The target was a bacterial 4-oxalocrotonate tautomerase-like domain-containing protein.

Target sequence: MPHVIVKLYPGRSEQQKQALAKALTEAVMHTLNSAEDSVSVGIEDVAANDWTAKVYGPDIVDKAATIYKKPGYEPQ

Starting antibody Fv, numbered sequentially along each chain: VH: QVQLVQSGAEVKKPGSSVKVSCKASGGTLYNYAVSWVRQAPGQGLEWMGGILPIIDVANYAQKFQGRVTITADESTSTAYMELSSLRSEDTAVYYCARREGLLPTEPLSVIWGQGTMVTVSS VL: DIQMTQSPSTLSASVGDRVTITCRASQSISSYLAWYQQKPGKAPKLLIYKASNLQSGVPSRFSGSGSGTEFTLTISSLQPDDFATYYCQQYYKVHPTFGGGTKVEIK

The predicted pose of the binder on its target:
């Protein structure tokens, strides 16, 4: 039951978010041979001021062993 | 209006490799799934594998894992299937197919190439 | 992989006959089943997708039904153009699988 979570800064349209969810679903299906109905995609806006505390710290630094593609940036 | 044009027939010896091309004329392969399906004389259809070029992910049927390589070249709108360590039982017609409707819930549409005969004989 | 069992393997029929071909999946594939027609020396042609949806340009004498594990292709009144081999294919997952085929021959 793959579940994909995308966190990003606010400002993307609903059309962009829907297109992203579709593309991620397709990628998971093709890479993992998953059925469409087994895949879920969440897209969550996170304010830039909250990025380090809500995303970079807990999801990237604290879970470094689970990161298969590292960010090319460091937080301010 | 999109056509898939495959490379010509090949005669190969056991132990060699074959690489078949599949070019999209009047369209693209980039955002579509491309499959390779073979059919031995008098036999049924057998899916060998496929590729989704936009993310560069190939998948192979277990039977062919380790012997088949499927790639795509975006600049020429061409997909390739290479089968190594050929045996006489690999004698077949090899088809490429382009699939629209990548999610099963979407309407399905499939365009087939004309087929490429590969004969493996000693 | 999901196995597709197609029956019968060969079917003899006359023009005007009602023809029914069955396909069984080893596990549920919901309704994600396609039917193809193939004539000697030619690539397969998609007839039906999602179990029952007729592809554009396909004659209305072709119909499909089923869901889960059991599926049928029906030709209501067989025509000379319909003597061919028919394949089911599941596309529930990215690794599709074909049934063994049903050759429809002239009686």
């Amino acid at each position: 039951m793959p579940h994909v979570i995308v966190k990003l800064y606010p400002g993307r349209s609903e059309q962009q978010k829907q297109a992203l969810a579709k593309a991620l679903t397709e990628a998971v299906m093709h890479t993992l041979n998953s059925a469409e109905d087994s895949v879920s995609v969440g897209i969550e806006d996170v304010a830039a001021n909250d990025w380090t505390a809500k995303v970079y710290g807990p999801d990237i630094v604290d879970k470094a062993a689970t990161i298969y593609k590292k960010p090319g940036y460091e937080p301010q | 209006q999109v056509q898939l044009v495959q490379s010509g027939a090949e005669v190969k010896k056991p132990g060699s490799s074959v690489k078949v091309s599949c070019k999209a004329s009047g369209g693209t392969l980039y955002n579509y799934a491309v499959s390779w399906v073979r059919q031995a004389p008098g036999q049924g259809l057998e899916w060998m594998g496929g590729i989704l070029p936009i993310i560069d992910v190939a998948n192979y049927a277990q039977k062919f894992q380790g012997r088949v390589t499927i790639t795509a070249d975006e600049s020429t709108s061409t997909a390739y299937m290479e089968l190594s360590s050929l045996r006489s039982e690999d004698t077949a017609v090899y088809y490429c197919a382009r699939r629209e409707g990548l999610l099963p819930t979407e309407p399905l549409s499939v365009i087939w190439g004309q087929g490429t005969m590969v004969t493996v004989s000693s | 992989d999901i196995q597709m069992t197609q029956s019968p393997s060969t079917l003899s029929a006359s023009v005007g006959d009602r023809v029914t071909i069955t396909c069984r999946a080893s596990q549920s594939i919901s309704s994600y089943l396609a039917w193809y027609q193939q004539k000697p020396g030619k690539a397969p042609k998609l007839l039906i997708y999602k179990a029952s949806n007729l592809q554009s340009g396909v004659p209305s004498r072709f119909s499909g039904s089923g869901s889960g594990t059991e599926f049928t292709l029906t030709i209501s009144s067989l025509q000379p153009d319909d003597f061919a081999t028919y394949y089911c294919q599941q596309y529930y997952k990215v690794h599709p699988t074909f049934g063994g085929g049903t050759k429809v021959e002239i009686k």

All structures and binding outcomes below were predicted by computation, and none was measured.

The first variant carried VL H95T in CDR-L3, where histidine lay against target N33 and hydrogen-bonded to it through the backbone. Predicted affinity improved, making this the parent sequence for further replacements. Threonine also hydrogen-bonded to N33, while VL K93 reached the N33 backbone and target S34, and VH V57 met target H30. A smaller polar residue may have let the loops settle closer.

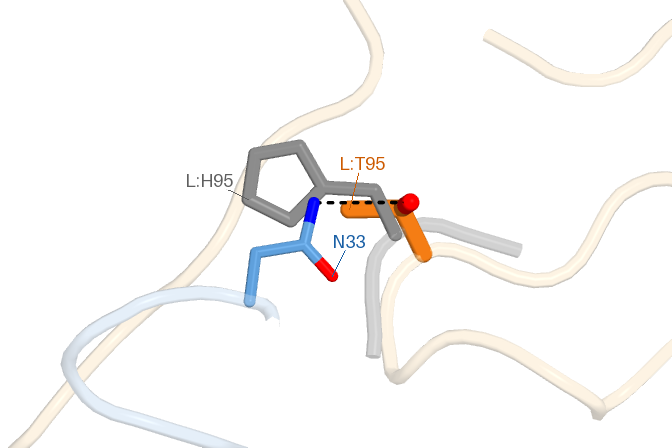
VL H95T beside target N33, with the old side chain gray, the new one orange and target residues blue. Each close-up shows one of several predicted models, with close polar atoms joined by dashes; the description keeps to bonds found in a majority of the models.

Next came VH T105S + VL Y92N. The CDR-H3 threonine had contacted and hydrogen-bonded to target E36, and the CDR-L3 tyrosine had touched target A35 and bonded to D37. With this pair, predicted binding improved, and both were carried forward. Serine kept the E36 bonds. Asparagine only grazed the target, but VL S30 and Y32 now bonded to D37, possibly because the bulky ring had gone.

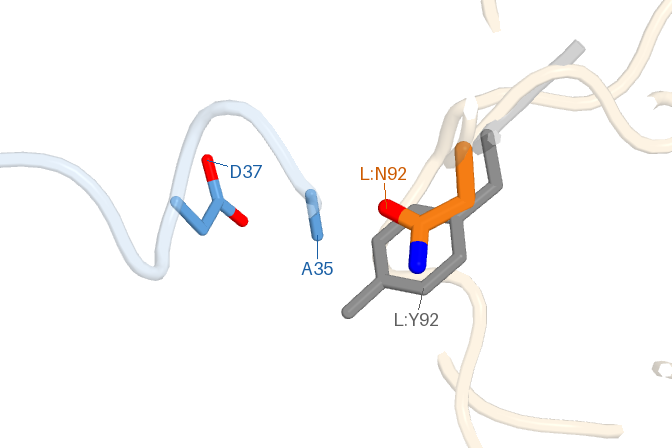
VL Y92N with target A35 and D37.

VH L102R + VL Y32S replaced a CDR-H3 leucine resting on target E26 and the CDR-L1 tyrosine bonded to D37. Modelled affinity fell below that of the parent sequence. Arginine formed a salt bridge with E26, but serine made no lasting contact and VL S30 also released D37. Those losses probably outweighed the new charge pair.

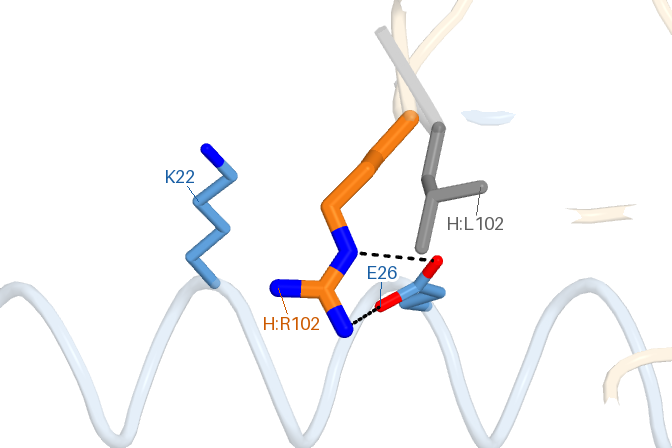
VH L102R with target K22 and E26.

VH I55L + VL S30D changed a CDR-H2 contact with target A27 and a hydrogen bond to D37. Introduced together, they compromised predicted affinity. Leucine still touched A27, whereas aspartate put a negative charge near D37, making repulsion the likelier cause.

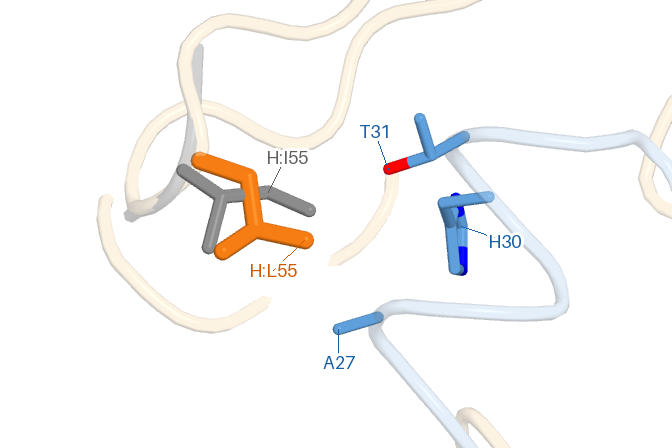
VH I55L with target A27, H30 and T31.

VH A33S + VL Y32K altered a CDR-H1 alanine that brushed target H30 and the tyrosine lying against D37. The computed verdict on binding was strongly unfavorable. No reliable pose emerged, so although lysine could in principle pair with D37, contacts offered no explanation.

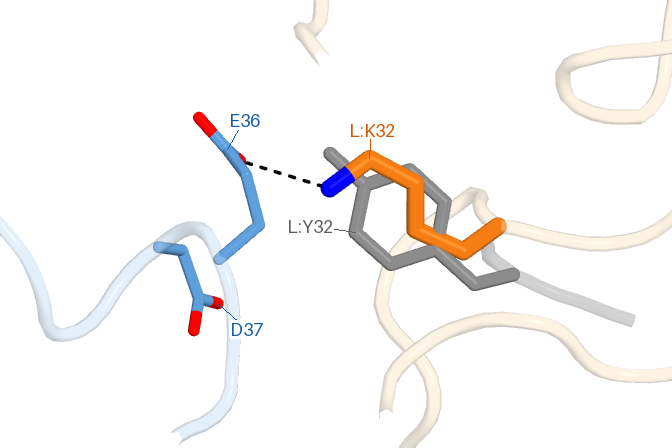
VL Y32K with target E36 and D37.

In VH L52T + VH E106W, the original CDR-H2 leucine had rested on target H30, and the CDR-H3 glutamate had formed a salt bridge with target K22 while sitting near the like-charged E26. The predicted effect on binding was strongly negative. The complex could not be modelled with confidence. Lost nonpolar contact, lost charge pairing or tryptophan's bulk could each have contributed.

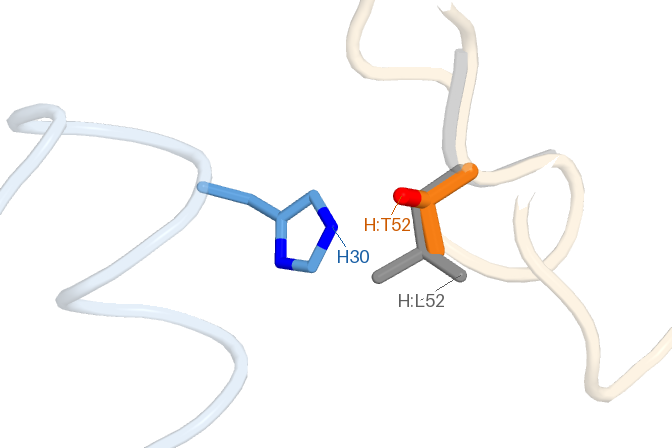
VH L52T with target H30, the variant overlaid on the earlier design's pose.

VH L102E + VL N92Y replaced the leucine on target E26 and the asparagine skimming target M29, A35 and E36. Predicted affinity stayed about the same, and the parent sequence was retained. Glutamate formed a salt bridge with K22 and tyrosine touched A35, but VL S30 and Y32 lost their D37 bonds. Gains and losses may have cancelled.

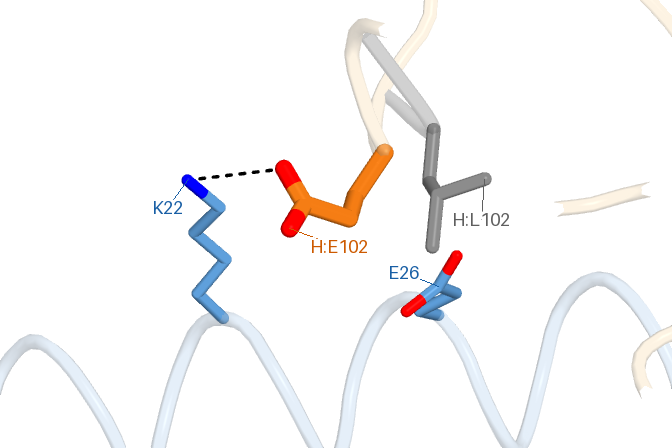
VH L102E with target K22 and E26.

VH L103F enlarged a CDR-H3 leucine nestled among target K22, T25, E26 and E36. With it, modelled binding weakened. Phenylalanine kept all four neighbors and added M29, so the contacts did not explain the decline. A rigid ring perhaps fitted this helical surface less well.

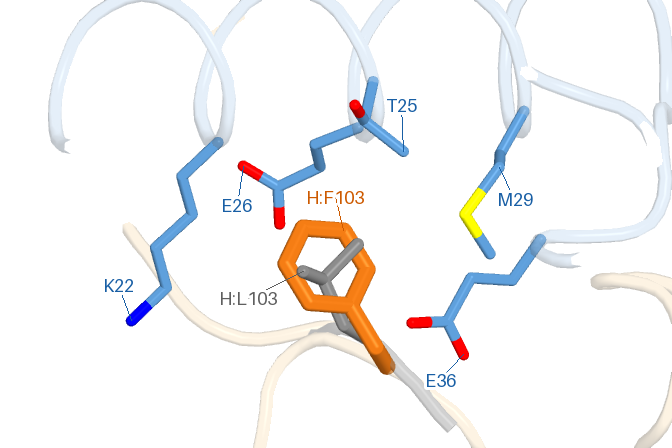
VH L103F with target K22, T25, E26, M29 and E36.

VH E106A + VL Y32F removed the carboxylate paired with target K22 and the hydroxyl directed at D37. Expected affinity was diminished relative to the parent sequence. Alanine had no stable partner, phenylalanine hardly reached E36 and D37, and the VL S30 bond vanished. Either polar group, or both, may have mattered.

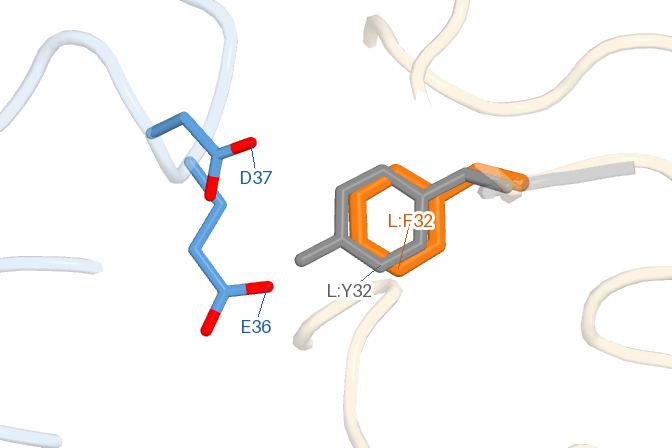
VL Y32F with target E36 and D37.

VH L103N + VL Y32T changed the leucine lying across target K22, T25, E26 and E36, plus the tyrosine at D37. In the binder, they severely compromised predicted affinity. No dependable pose was found. Asparagine presumably supplied too little nonpolar surface, and threonine may have been too short to reach D37.

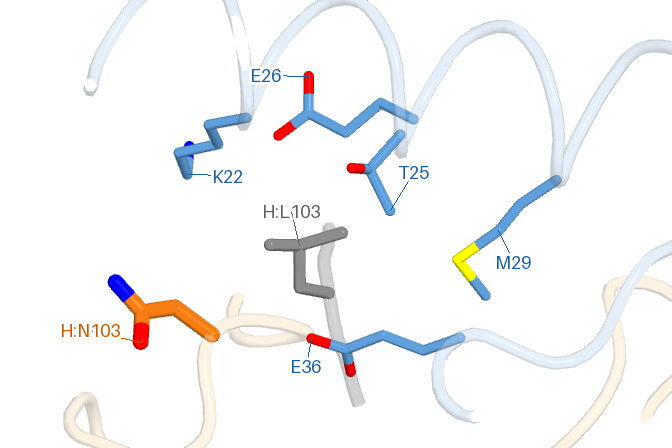
VH L103N with target K22, T25, E26, M29 and E36, the variant superimposed on the earlier design's pose.

VL N92D was tested alone, at the asparagine that lightly touched target M29, A35 and E36. Its predicted influence on binding was highly unfavorable, and the binder's placement became uncertain. Since the two side chains are nearly the same size, the likely cause was negative charge near target E36 and D37.

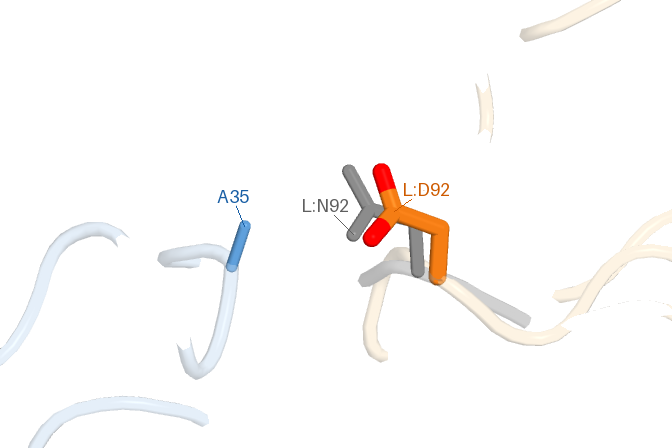
VL N92D with target A35.

VH E106S + VL V94S replaced the partner of target K22 and a CDR-L3 valine that contacted target M29, H30 and N33, with a backbone bond to N33. The computed effect on binding was negative. VL S94 added hydrogen bonds to N33 and the M29 and H30 backbones, while VH S106 made no sustained contact. The new bonds apparently did not make up for the lost salt bridge and reduced nonpolar contact.

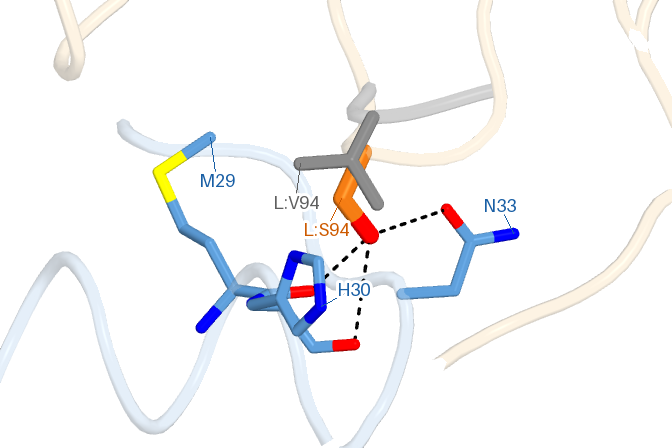
VL V94S with target M29, H30 and N33.

VH L102V + VL P96Y changed the leucine on target E26 and a CDR-L3 proline with no consistent target contact. Predicted affinity improved greatly, and this variant became the parent sequence. Valine touched both K22 and E26, VH L52 reached E26, and VH E106 no longer sat near that like charge. Similar shifts had appeared in weaker variants, however, so they did not explain the size of the gain. Tyrosine made no steady target contact either, though it may have supported the binding loops. Neither replacement could be credited alone.

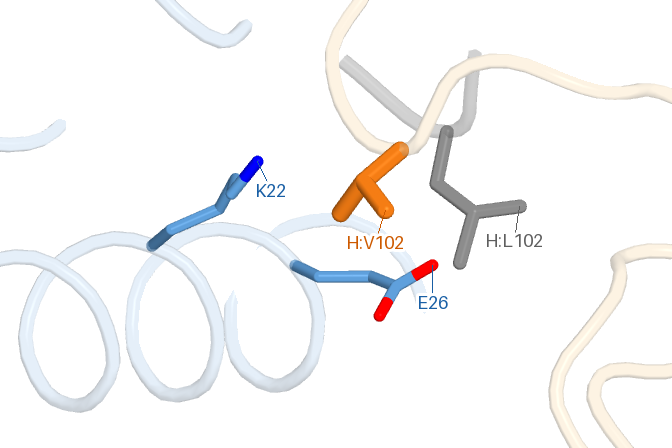
VH L102V with target K22 and E26.

VH L52F replaced the leucine now spanning target E26 and H30. With this replacement, predicted binding weakened. Phenylalanine kept both contacts, but VH V102 lost touch with K22, suggesting that the larger ring disturbed CDR-H3.

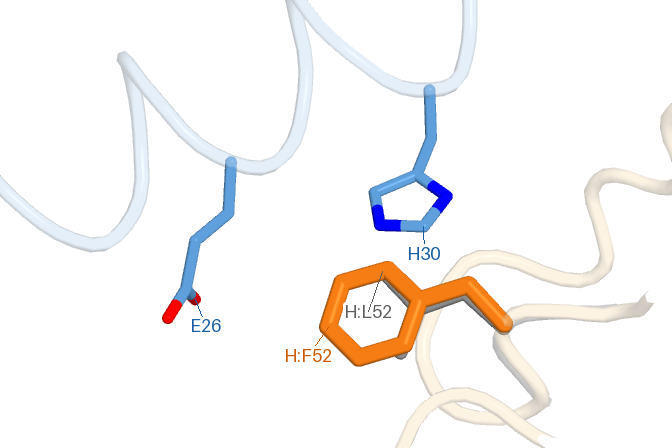
VH L52F with target E26 and H30.

VH V102I + VH P104A altered the valine on target K22 and E26 and a proline lying against target M29 and E36. Modelled affinity dropped relative to the parent sequence. Isoleucine preserved valine's contacts, while alanine exchanged proline's for a backbone hydrogen bond to E36. Losing the ring's surface and rigidity was the more plausible cost.

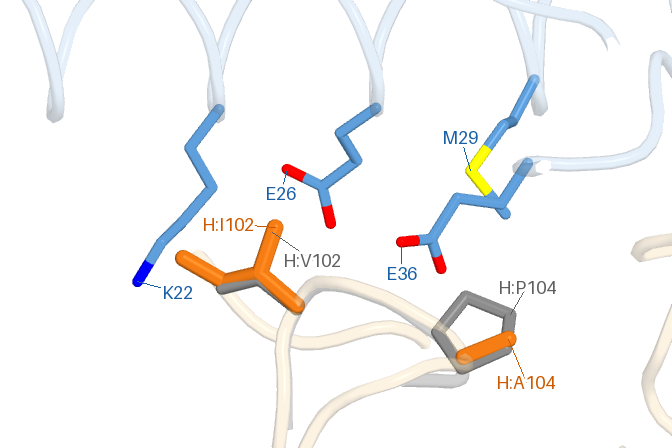
VH V102I + VH P104A with target K22, E26, M29 and E36.

VL V94Y put an aromatic residue where valine had met target M29, H30 and N33. Once introduced, it sharply reduced expected affinity. Tyrosine touched and hydrogen-bonded to H30, but M29 contact was lost, and VL positions 93, 94 and 95 all released N33. Its bulk probably pushed CDR-L3 away from the target loop.

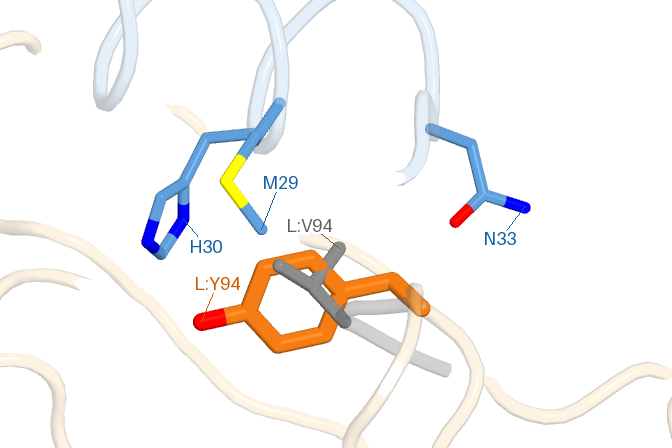
VL V94Y with target M29, H30 and N33.

VH V102K + VL V94L replaced two valines, the first on target K22 and E26 and the second on M29, H30 and N33. The prediction for binding was very unfavorable. Lysine formed a salt bridge with E26. Leucine still touched H30 and N33 but lost M29 and the backbone bond, and VL K93 and T95 again released N33. The resemblance to the tyrosine variant suggested crowding at VL 94.

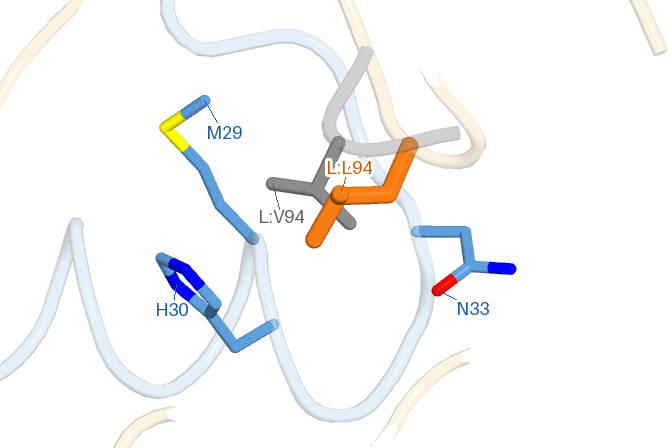
VL V94L with target M29, H30 and N33.

VH S105G + VL T95V removed the hydroxyls from residues hydrogen-bonded to target E36 and N33, respectively. The modelled effect on binding was strongly negative. No trustworthy pose remained. Neither new residue could form a side-chain hydrogen bond, and glycine may also have loosened CDR-H3.

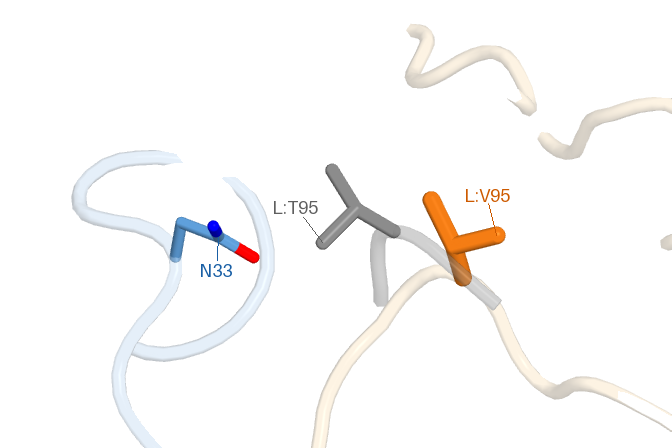
VL T95V with target N33.

The best design overall combined VH L102V + VH T105S + VL Y92N + VL H95T + VL P96Y. It had a confidently modelled interface and was predicted to bind far better than the starting Fv.

Final sequence: VH: QVQLVQSGAEVKKPGSSVKVSCKASGGTLYNYAVSWVRQAPGQGLEWMGGILPIIDVANYAQKFQGRVTITADESTSTAYMELSSLRSEDTAVYYCARREGVLPSEPLSVIWGQGTMVTVSS VL: DIQMTQSPSTLSASVGDRVTITCRASQSISSYLAWYQQKPGKAPKLLIYKASNLQSGVPSRFSGSGSGTEFTLTISSLQPDDFATYYCQQYNKVTYTFGGGTKVEIK

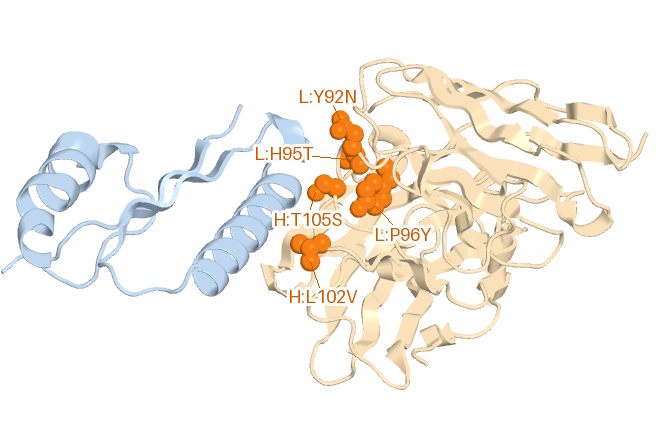
The whole final complex, with the target pale blue, the binder pale orange and side chains that differ from the start as orange spheres.

Overall, the predictions favored compact nonpolar side chains against the target's K22 to H30 helical face: leucine at VH 52 and 103, valine at VL 94 and, on evidence from paired replacements, valine at VH 102 and proline at VH 104. VH I55, V57 and N59 completed the contact around target A27 and H30.

Around this patch, the favored designs offered hydrogen bonds from VL T95 to target N33, VH S105 to E36, and VL S30 and Y32 to D37, plus a salt bridge from VH E106 to K22. They carried a neutral residue at VL 92, and the best had tyrosine at VL 96, whose own contribution remained unresolved.

The predictions argued against aromatic rings at VH 52, VH 103 and VL 94, negative charge near target E36 and D37, and removal of the polar anchors. Extra salt bridges from VH 102 never accompanied a predicted gain, and added contacts were a poor guide when existing ones were lost.